The starting design is a 118-residue nanobody that finds no well-defined position on its target, a VOC domain-containing protein. All structures and binding effects described here are computed, not measured.

Target sequence: MKNRVTGIGGLFFKSDDPKAAKEWYKKHLGFNTDDYGSTFWWQNKEGNDCSTQWSPFTKDTSYFEPSKKDFMFNYRVENLVELLAELEKEGVTIVGEMQEFEYGKFGWILDNEGNKIELWEPIDAAFK

Starting nanobody: QVQLQESGGGLVQAGGSLRLSCAGSGRISDFFIIAWFRQAPGKEREFVSSIEVQNDNKVYRDSVKGRFTIARDNAANAVYLQMNSLKPEDTAVYYCAAERPFSPVQYWGQGTQVTVSS

Modelled complex:
Amino acid sequence: MKNRVTGIGGLFFKSDDPKAAKEWYKKHLGFNTDDYGSTFWWQNKEGNDCSTQWSPFTKDTSYFEPSKKDFMFNYRVENLVELLAELEKEGVTIVGEMQEFEYGKFGWILDNEGNKIELWEPIDAAFK
Amino acid sequence: QVQLQESGGGLVQAGGSLRLSCAGSGRISDFFIIAWFRQAPGKEREFVSSIEVQNDNKVYRDSVKGRFTIARDNAANAVYLQMNSLKPEDTAVYYCAAERPFSPVQYWGQGTQVTVSS
Repeated sequence: MKNRVTGIGGLFFKSDDPKAAKEWYKKHLGFNTDDYGSTFWWQNKEGNDCSTQWSPFTKDTSYFEPSKKDFMFNYRVENLVELLAELEKEGVTIVGEMQEFEYGKFGWILDNEGNKIELWEPIDAAFK
Repeated sequence: QVQLQESGGGLVQAGGSLRLSCAGSGRISDFFIIAWFRQAPGKEREFVSSIEVQNDNKVYRDSVKGRFTIARDNAANAVYLQMNSLKPEDTAVYYCAAERPFSPVQYWGQGTQVTVSS
């Protein structure tokens, strides 16, 4: 039985001051930070390099809409087109249209509590 | 490397209209959101309006609602801000900014001056 989600791709949260947050995490927890936040590299069971993004966002961002929560999680998936089709058949709310960019394919859904979830078919090399 | 350029600013009498344009070196359709901000001398930069590129969701600052209209034109690779019924309080440098999906990084233009005389 095949897992649909293969890992955590992103931890996004709203911050009063993203620059100050990045400085605090760099100073006290040793994060390597850049304009995006911080990228954490790990290896899956097959030994492939995978990335997880940690990013503070300003509170005025629309990226988490329609969710009103101060966070959004990104989950890595193997085949986003197929997964979104299956989720729609299961009655899961699809938010917007799937988008394709240099870092992979992106889709959005709502969970049973209205939290926005970002689903990502990754191109990890874009972060190296 | 994304570069944004505003145009269309100028001097106009109160009650007049201006149309600002935001164009980029890359495709506007590659962004999640394009927004207009403004900054008057001695004041903090403030949000004016935004448009989500994929779903046409538009947001306006309350003080410009009904007077300003944001729109995109993918064929022209541009986002416009139509400003009607202009007031002296709208005087500012207007900036466009863009955000990509999966990124908190904002890309900014150099700004265009709008001056509304009474």

Residues are numbered sequentially along each chain, not by an antibody scheme. Mutations are always in the binder, and each candidate is built on the current lead.

## Candidate 1: F102P and S103P

Prolines replace Phe102 and Ser103 in the binder's CDR3, neither of which has assignable contacts. What the pair produces is weaker predicted binding, and the starting design remains the current lead. There is still no reliable pose to explain why, though consecutive prolines may overconstrain the loop.

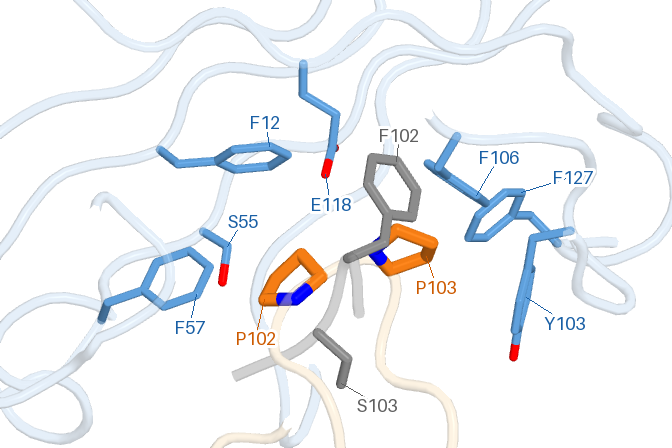
F102P and S103P, with old side chains gray, new ones orange and target residues, including Phe12, Tyr103 and Phe106, blue. Throughout, dashed lines are the polar contacts of just the one model drawn; the text follows the consensus of the predictions, so the two can differ.

## Candidate 2: F102A and S103T

The same unplaced residues become alanine and threonine. For this variant, predicted binding deteriorates, so both are dropped. The pose stays unresolved; losing hydrophobic bulk at binder position 102 may matter, but the effects cannot be separated.

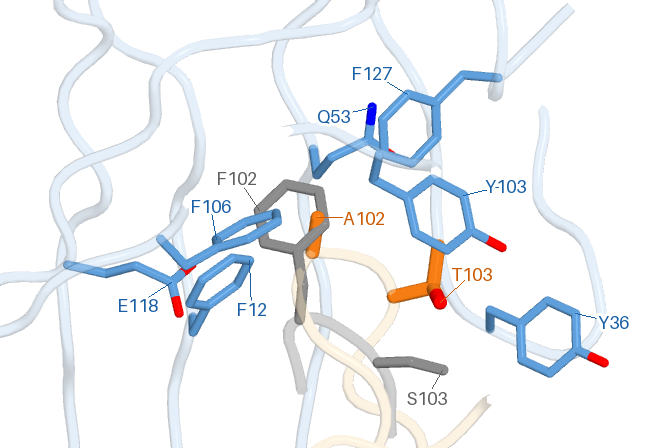
F102A and S103T with target Phe12, Tyr36, Tyr103 and Phe106.

## Candidate 3: D30L and P104N

The binder's Asp30 in CDR1 becomes leucine and Pro104 in CDR3 becomes asparagine; neither has a known partner. In this variant, the modelled hold on the target is weaker, and neither mutation stays. Without a dependable pose, we cannot tell whether the lost charge or the looser backbone matters.

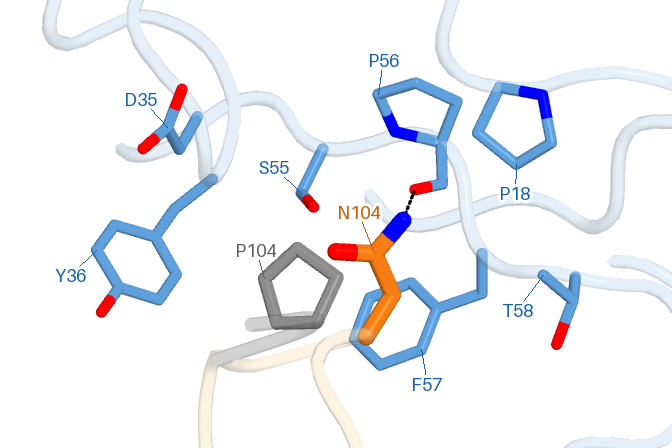
P104N with target Tyr36, Ser55 and Phe57.

## Candidate 4: S103N

The binder's Ser103, still without defined contacts, becomes the larger but similarly polar asparagine. The result is essentially unaltered predicted binding, so serine stays. Exchanging a hydroxyl for an amide here does not settle the nanobody on the target.

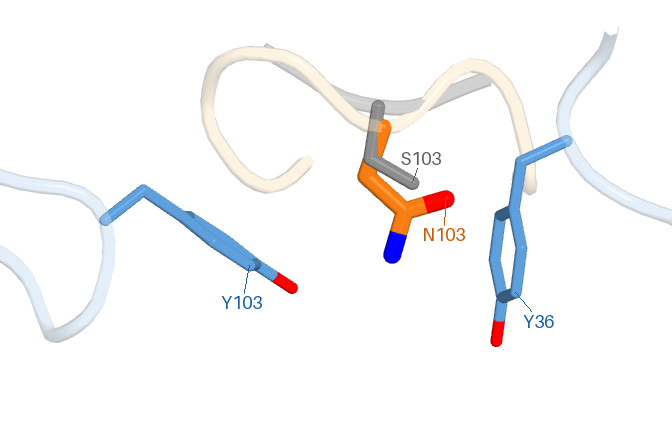
S103N with target Tyr36 and Tyr103.

## Candidate 5: F102M

The binder's unplaced Phe102 trades its rigid ring for a flexible thioether chain. For the F102M variant, predicted binding improves greatly, making it the current lead.

A defined pose emerges. Met102 nestles among the target's Phe12, Tyr103, Phe106, Trp120 and Phe127, while its backbone hydrogen-bonds to target Tyr63. Methionine probably adapts to this aromatic pocket in a way phenylalanine cannot, and its polarizable sulfur suits the surrounding rings. Alanine and proline would be too short to fill it.

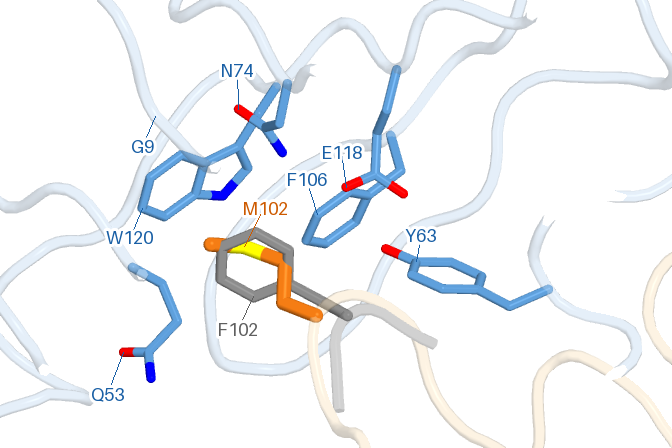
F102M with target Tyr63, Phe106 and Trp120.

## Candidate 6: V59H and E99D

The binder's Val59, in CDR2, only grazes target Glu65, whereas its Glu99, in CDR3, rests against target Thr61 and hydrogen-bonds to that residue and the neighbouring Ser62 backbone. With histidine and aspartate in their places, the computed hold is weaker, and both are discarded.

Neither new residue keeps a stable contact, and the binder's Gln106 loses its hydrogen bond to target Thr58. Aspartate may simply be too short to reach glutamate's partners, though histidine could also contribute.

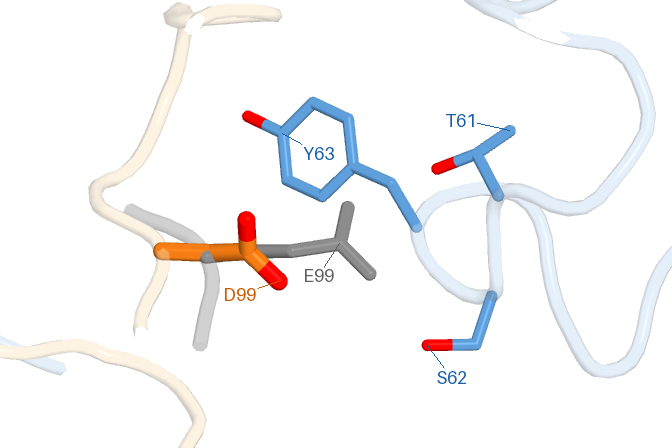
E99D with target Thr61, Ser62 and Tyr63.

## Candidate 7: S50A and S103M

The binder's Ser50, in CDR2, brushes target Ser62, and its Ser103 lies against target Tyr36. Changing them to alanine and methionine leaves predicted binding about the same, so the current lead stands.

Ala50 remains marginal. Met103 keeps target Tyr36 and reaches target Tyr103, but the binder's Gln106 loses a hydrogen bond to the target's Asp60 backbone. The gain and loss may cancel.

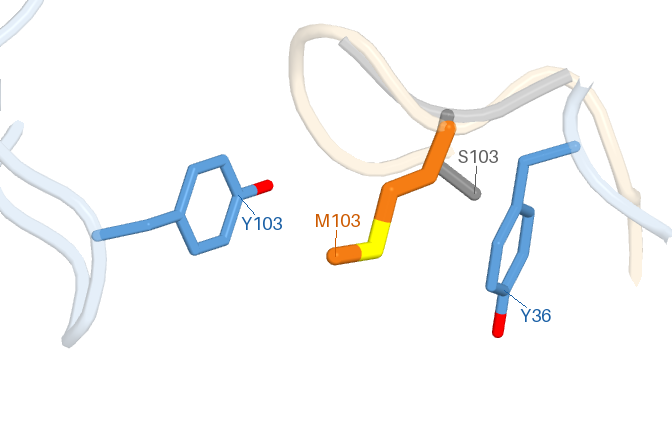
S103M with target Tyr36 and Tyr103.

## Candidate 8: R100Q and P104I

In CDR3, Arg100 leans on target Phe101 and forms a salt bridge with target Glu102, while Pro104 fits against the target's Tyr36, Ser55 and Phe57. For the variant with glutamine and isoleucine here, predicted binding deteriorates sharply, and it is set aside.

The defined pose disappears. Removing both a charge pair and a backbone-restraining ring plausibly disorganizes the loop on either side of Met102.

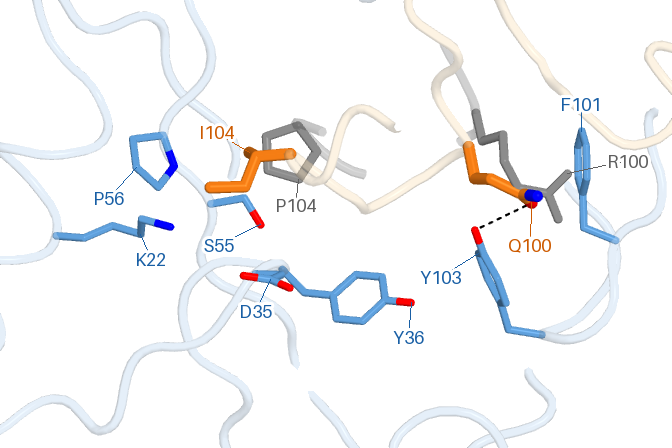
R100Q and P104I with target Tyr36, Ser55 and Phe101.

## Candidate 9: E99F and P104I

Isoleucine again replaces the proline beside target Tyr36, Ser55 and Phe57, while phenylalanine replaces the glutamate bonded to target Thr61 and Ser62. The modelled hold is far weaker, and neither mutation is kept.

Again the nanobody cannot be placed reliably. Phenylalanine cannot make glutamate's side-chain hydrogen bonds, and P104I is suspect because it appears in both collapses, although it is not tested alone.

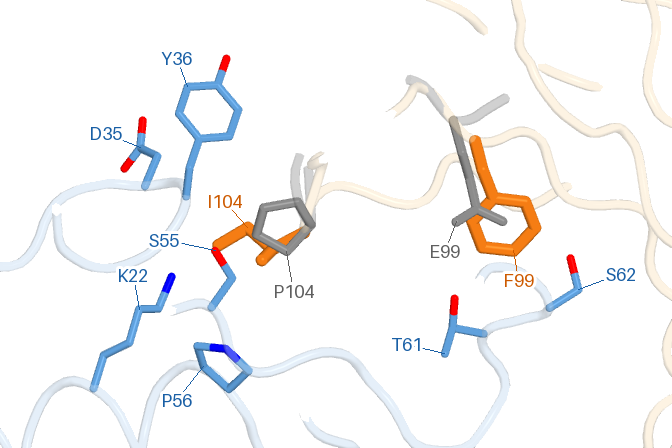
E99F and P104I with target Tyr36, Ser55, Thr61 and Ser62.

## Candidate 10: R100G

Glycine removes the binder side chain that engages target Phe101 and Glu102. What R100G produces is weaker predicted binding, so arginine stays.

Gly100 makes no lasting contact, and the adjacent binder Pro101 loses its backbone hydrogen bond to target Tyr103 and its packing against target Trp108. Arginine probably contributes both directly and by keeping its neighbours positioned.

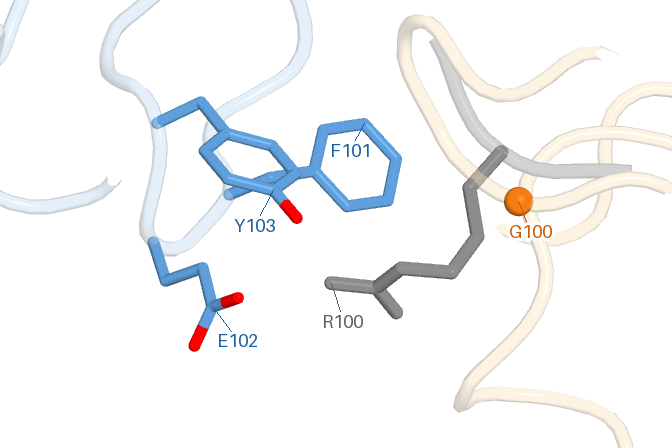
R100G with target Phe101, Glu102 and Tyr103.

## Candidate 11: Q54K and P101V

The binder's Gln54, in CDR2, touches target Gln99. Its Pro101 sits against target Phe101, Phe106 and Trp108, with a backbone hydrogen bond to target Tyr103. With lysine and valine substituted, predicted binding improves greatly, and this becomes the current lead.

Lys54 lies along target Gln99 and Phe101 and hydrogen-bonds to the target's Glu100 backbone. Val101 contacts target Phe101, Tyr103 and Phe106. Elsewhere, the binder's Ser50 and Gln106 gain hydrogen bonds to target Ser62 and Asp60, while its Glu99 loses some contact. Lysine likely suits this acidic target loop, and valine may supply compact hydrophobic bulk with a freer backbone, but the credit belongs to the pair.

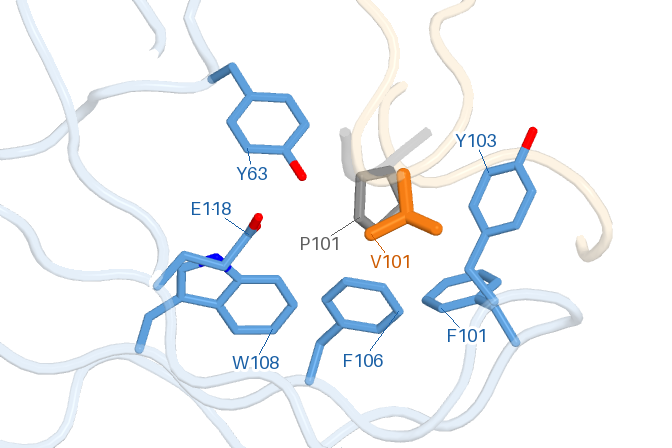
P101V with target Phe101, Tyr103, Phe106 and Trp108.

## Candidate 12: F32L and S50L

Leucines replace the binder's Phe32, a CDR1 residue against target Tyr63, Gln99, Phe101 and Trp108, and its Ser50, now hydrogen-bonded to target Ser62. In this variant, the computed hold is weaker, so both are dropped.

Leu32 keeps the aromatic partners but loses target Gln99. Leu50 gives up the hydrogen bond and meets target Glu65, which the binder's Val59 no longer packs against. One leucine may underfill its site while the other crowds its neighbours.

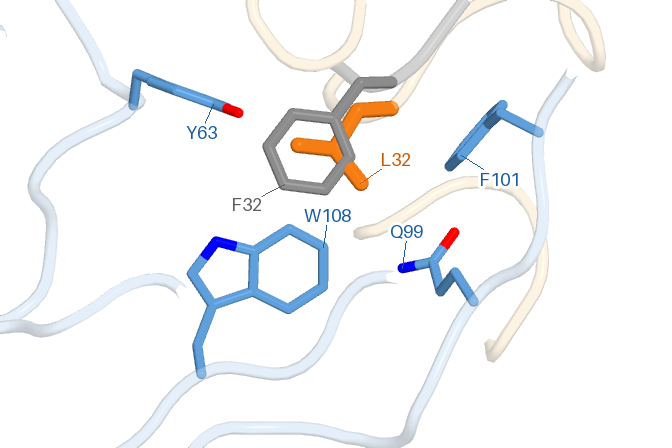
F32L with target Tyr63, Gln99, Phe101 and Trp108.

## Candidate 13: V101Y and Q106L

In CDR3, Val101 touches target Phe101, Tyr103 and Phe106, and Gln106 hydrogen-bonds to target Thr58 and Asp60. Tyrosine and leucine here produce weaker predicted binding, and the current lead stands.

Tyr101 reaches target Gln99 and Trp108 but leaves target Tyr103, and the binder's Phe32 loses contact with target Gln99 and Phe101. The larger ring may be competing for occupied surface. Leu106, lacking a polar group, makes no consistent contact.

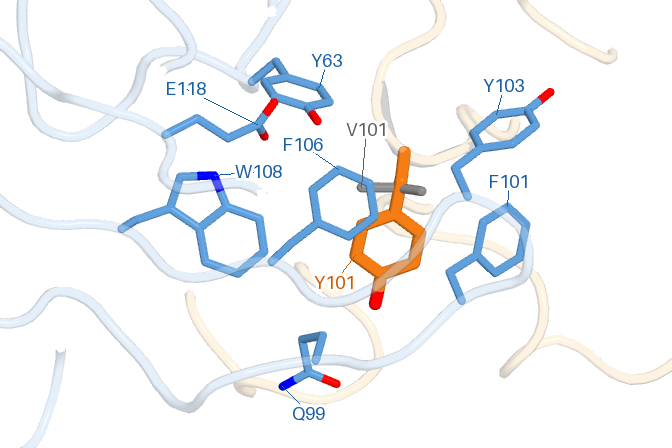
V101Y with target Gln99, Phe101, Phe106 and Trp108.

## Candidate 14: N55Y

The binder's Asn55, in CDR2, only skims target Gly96, Glu97 and Gln99. For the N55Y variant, predicted binding deteriorates, and the mutation is not retained.

Tyr55 does pack against target Glu97 and Gln99, but the binder's Phe47 and Ser50 lose their interactions with target Ser62, as does its Val59 with target Glu65. Accommodating the ring may shift the nanobody at a cost that the new contacts do not repay.

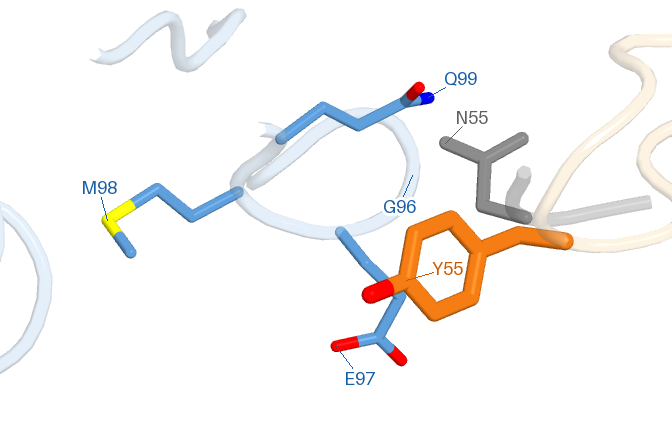
N55Y with target Gly96, Glu97 and Gln99.

## Candidate 15: N55D and N57Y

The same lightly engaged Asn55 becomes aspartate, and the binder's Asn57, which just reaches target Val95, becomes tyrosine. In this variant, the modelled hold is stronger, and both mutations enter the current lead.

Tyr57 covers target Val95 and Gly96. Asp55 hydrogen-bonds to the target's Gln99 and Glu97 backbone, despite lying near that glutamate's negative charge. The binder's framework Phe37 and Arg45 also gain packing against target Thr61 and Asp60, respectively. The added packing and hydrogen bonds probably outweigh the repulsion, though neither mutation is isolated.

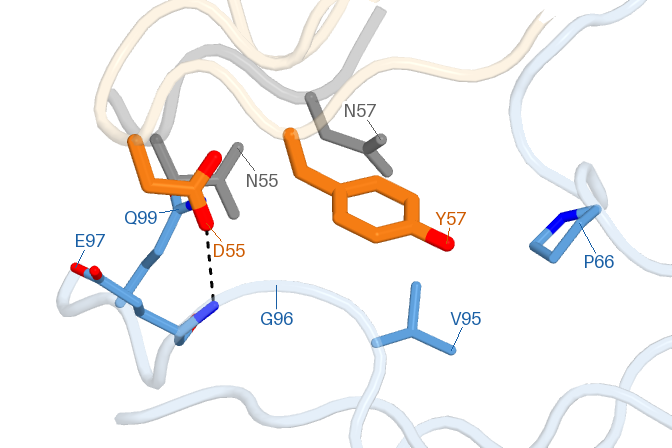
N55D and N57Y with target Val95, Gly96, Glu97 and Gln99.

## What the target wants

Candidate 15 is the best design overall. It carries Q54K, N55D, N57Y, P101V and F102M, with a confidently modelled interface and far better predicted binding than the start.

Final nanobody: QVQLQESGGGLVQAGGSLRLSCAGSGRISDFFIIAWFRQAPGKEREFVSSIEVKDDYKVYRDSVKGRFTIARDNAANAVYLQMNSLKPEDTAVYYCAAERVMSPVQYWGQGTQVTVSS

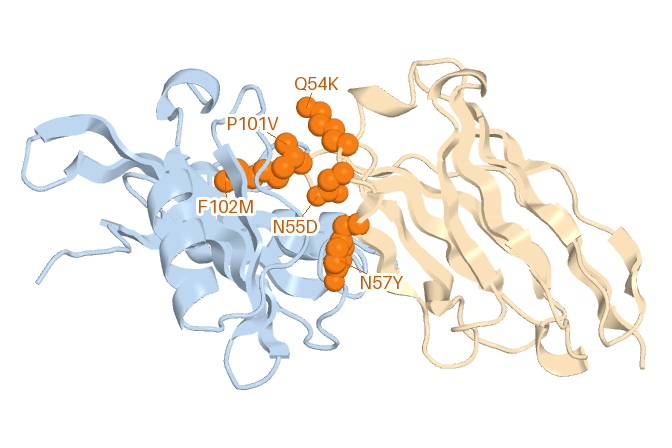
The final complex, with the target pale blue, the binder pale orange and side chains that differ from the start as orange spheres.

The predictions favor hydrophobic side chains sized to the target's aromatic surface. The clearest case is flexible methionine at binder position 102, against target Phe12, Phe106, Trp120 and Phe127. Beside it, a compact valine at 101 and an aromatic ring at 32 share the target's Phe101 and Trp108.

Around that core, they favor keeping the binder's Arg100 and, on evidence from paired mutations, its rigid Pro104 and polar Glu99 and Gln106, the latter pair bonding to the target stretch from Thr58 to Tyr63. In CDR2, they favor lysine at 54, aspartate at 55 and tyrosine at 57, combining hydrogen bonds with packing along target Val95 to Phe101. Binder position 103 appears more tolerant.

They disfavor stripping the side chain from binder position 100 and placing tyrosine at 55, as well as combinations that shorten Glu99, replace Pro104, put a large ring at 101 or turn hydrogen-bonding residues hydrophobic. Extra local packing is not enough when it comes at the expense of the surrounding interface.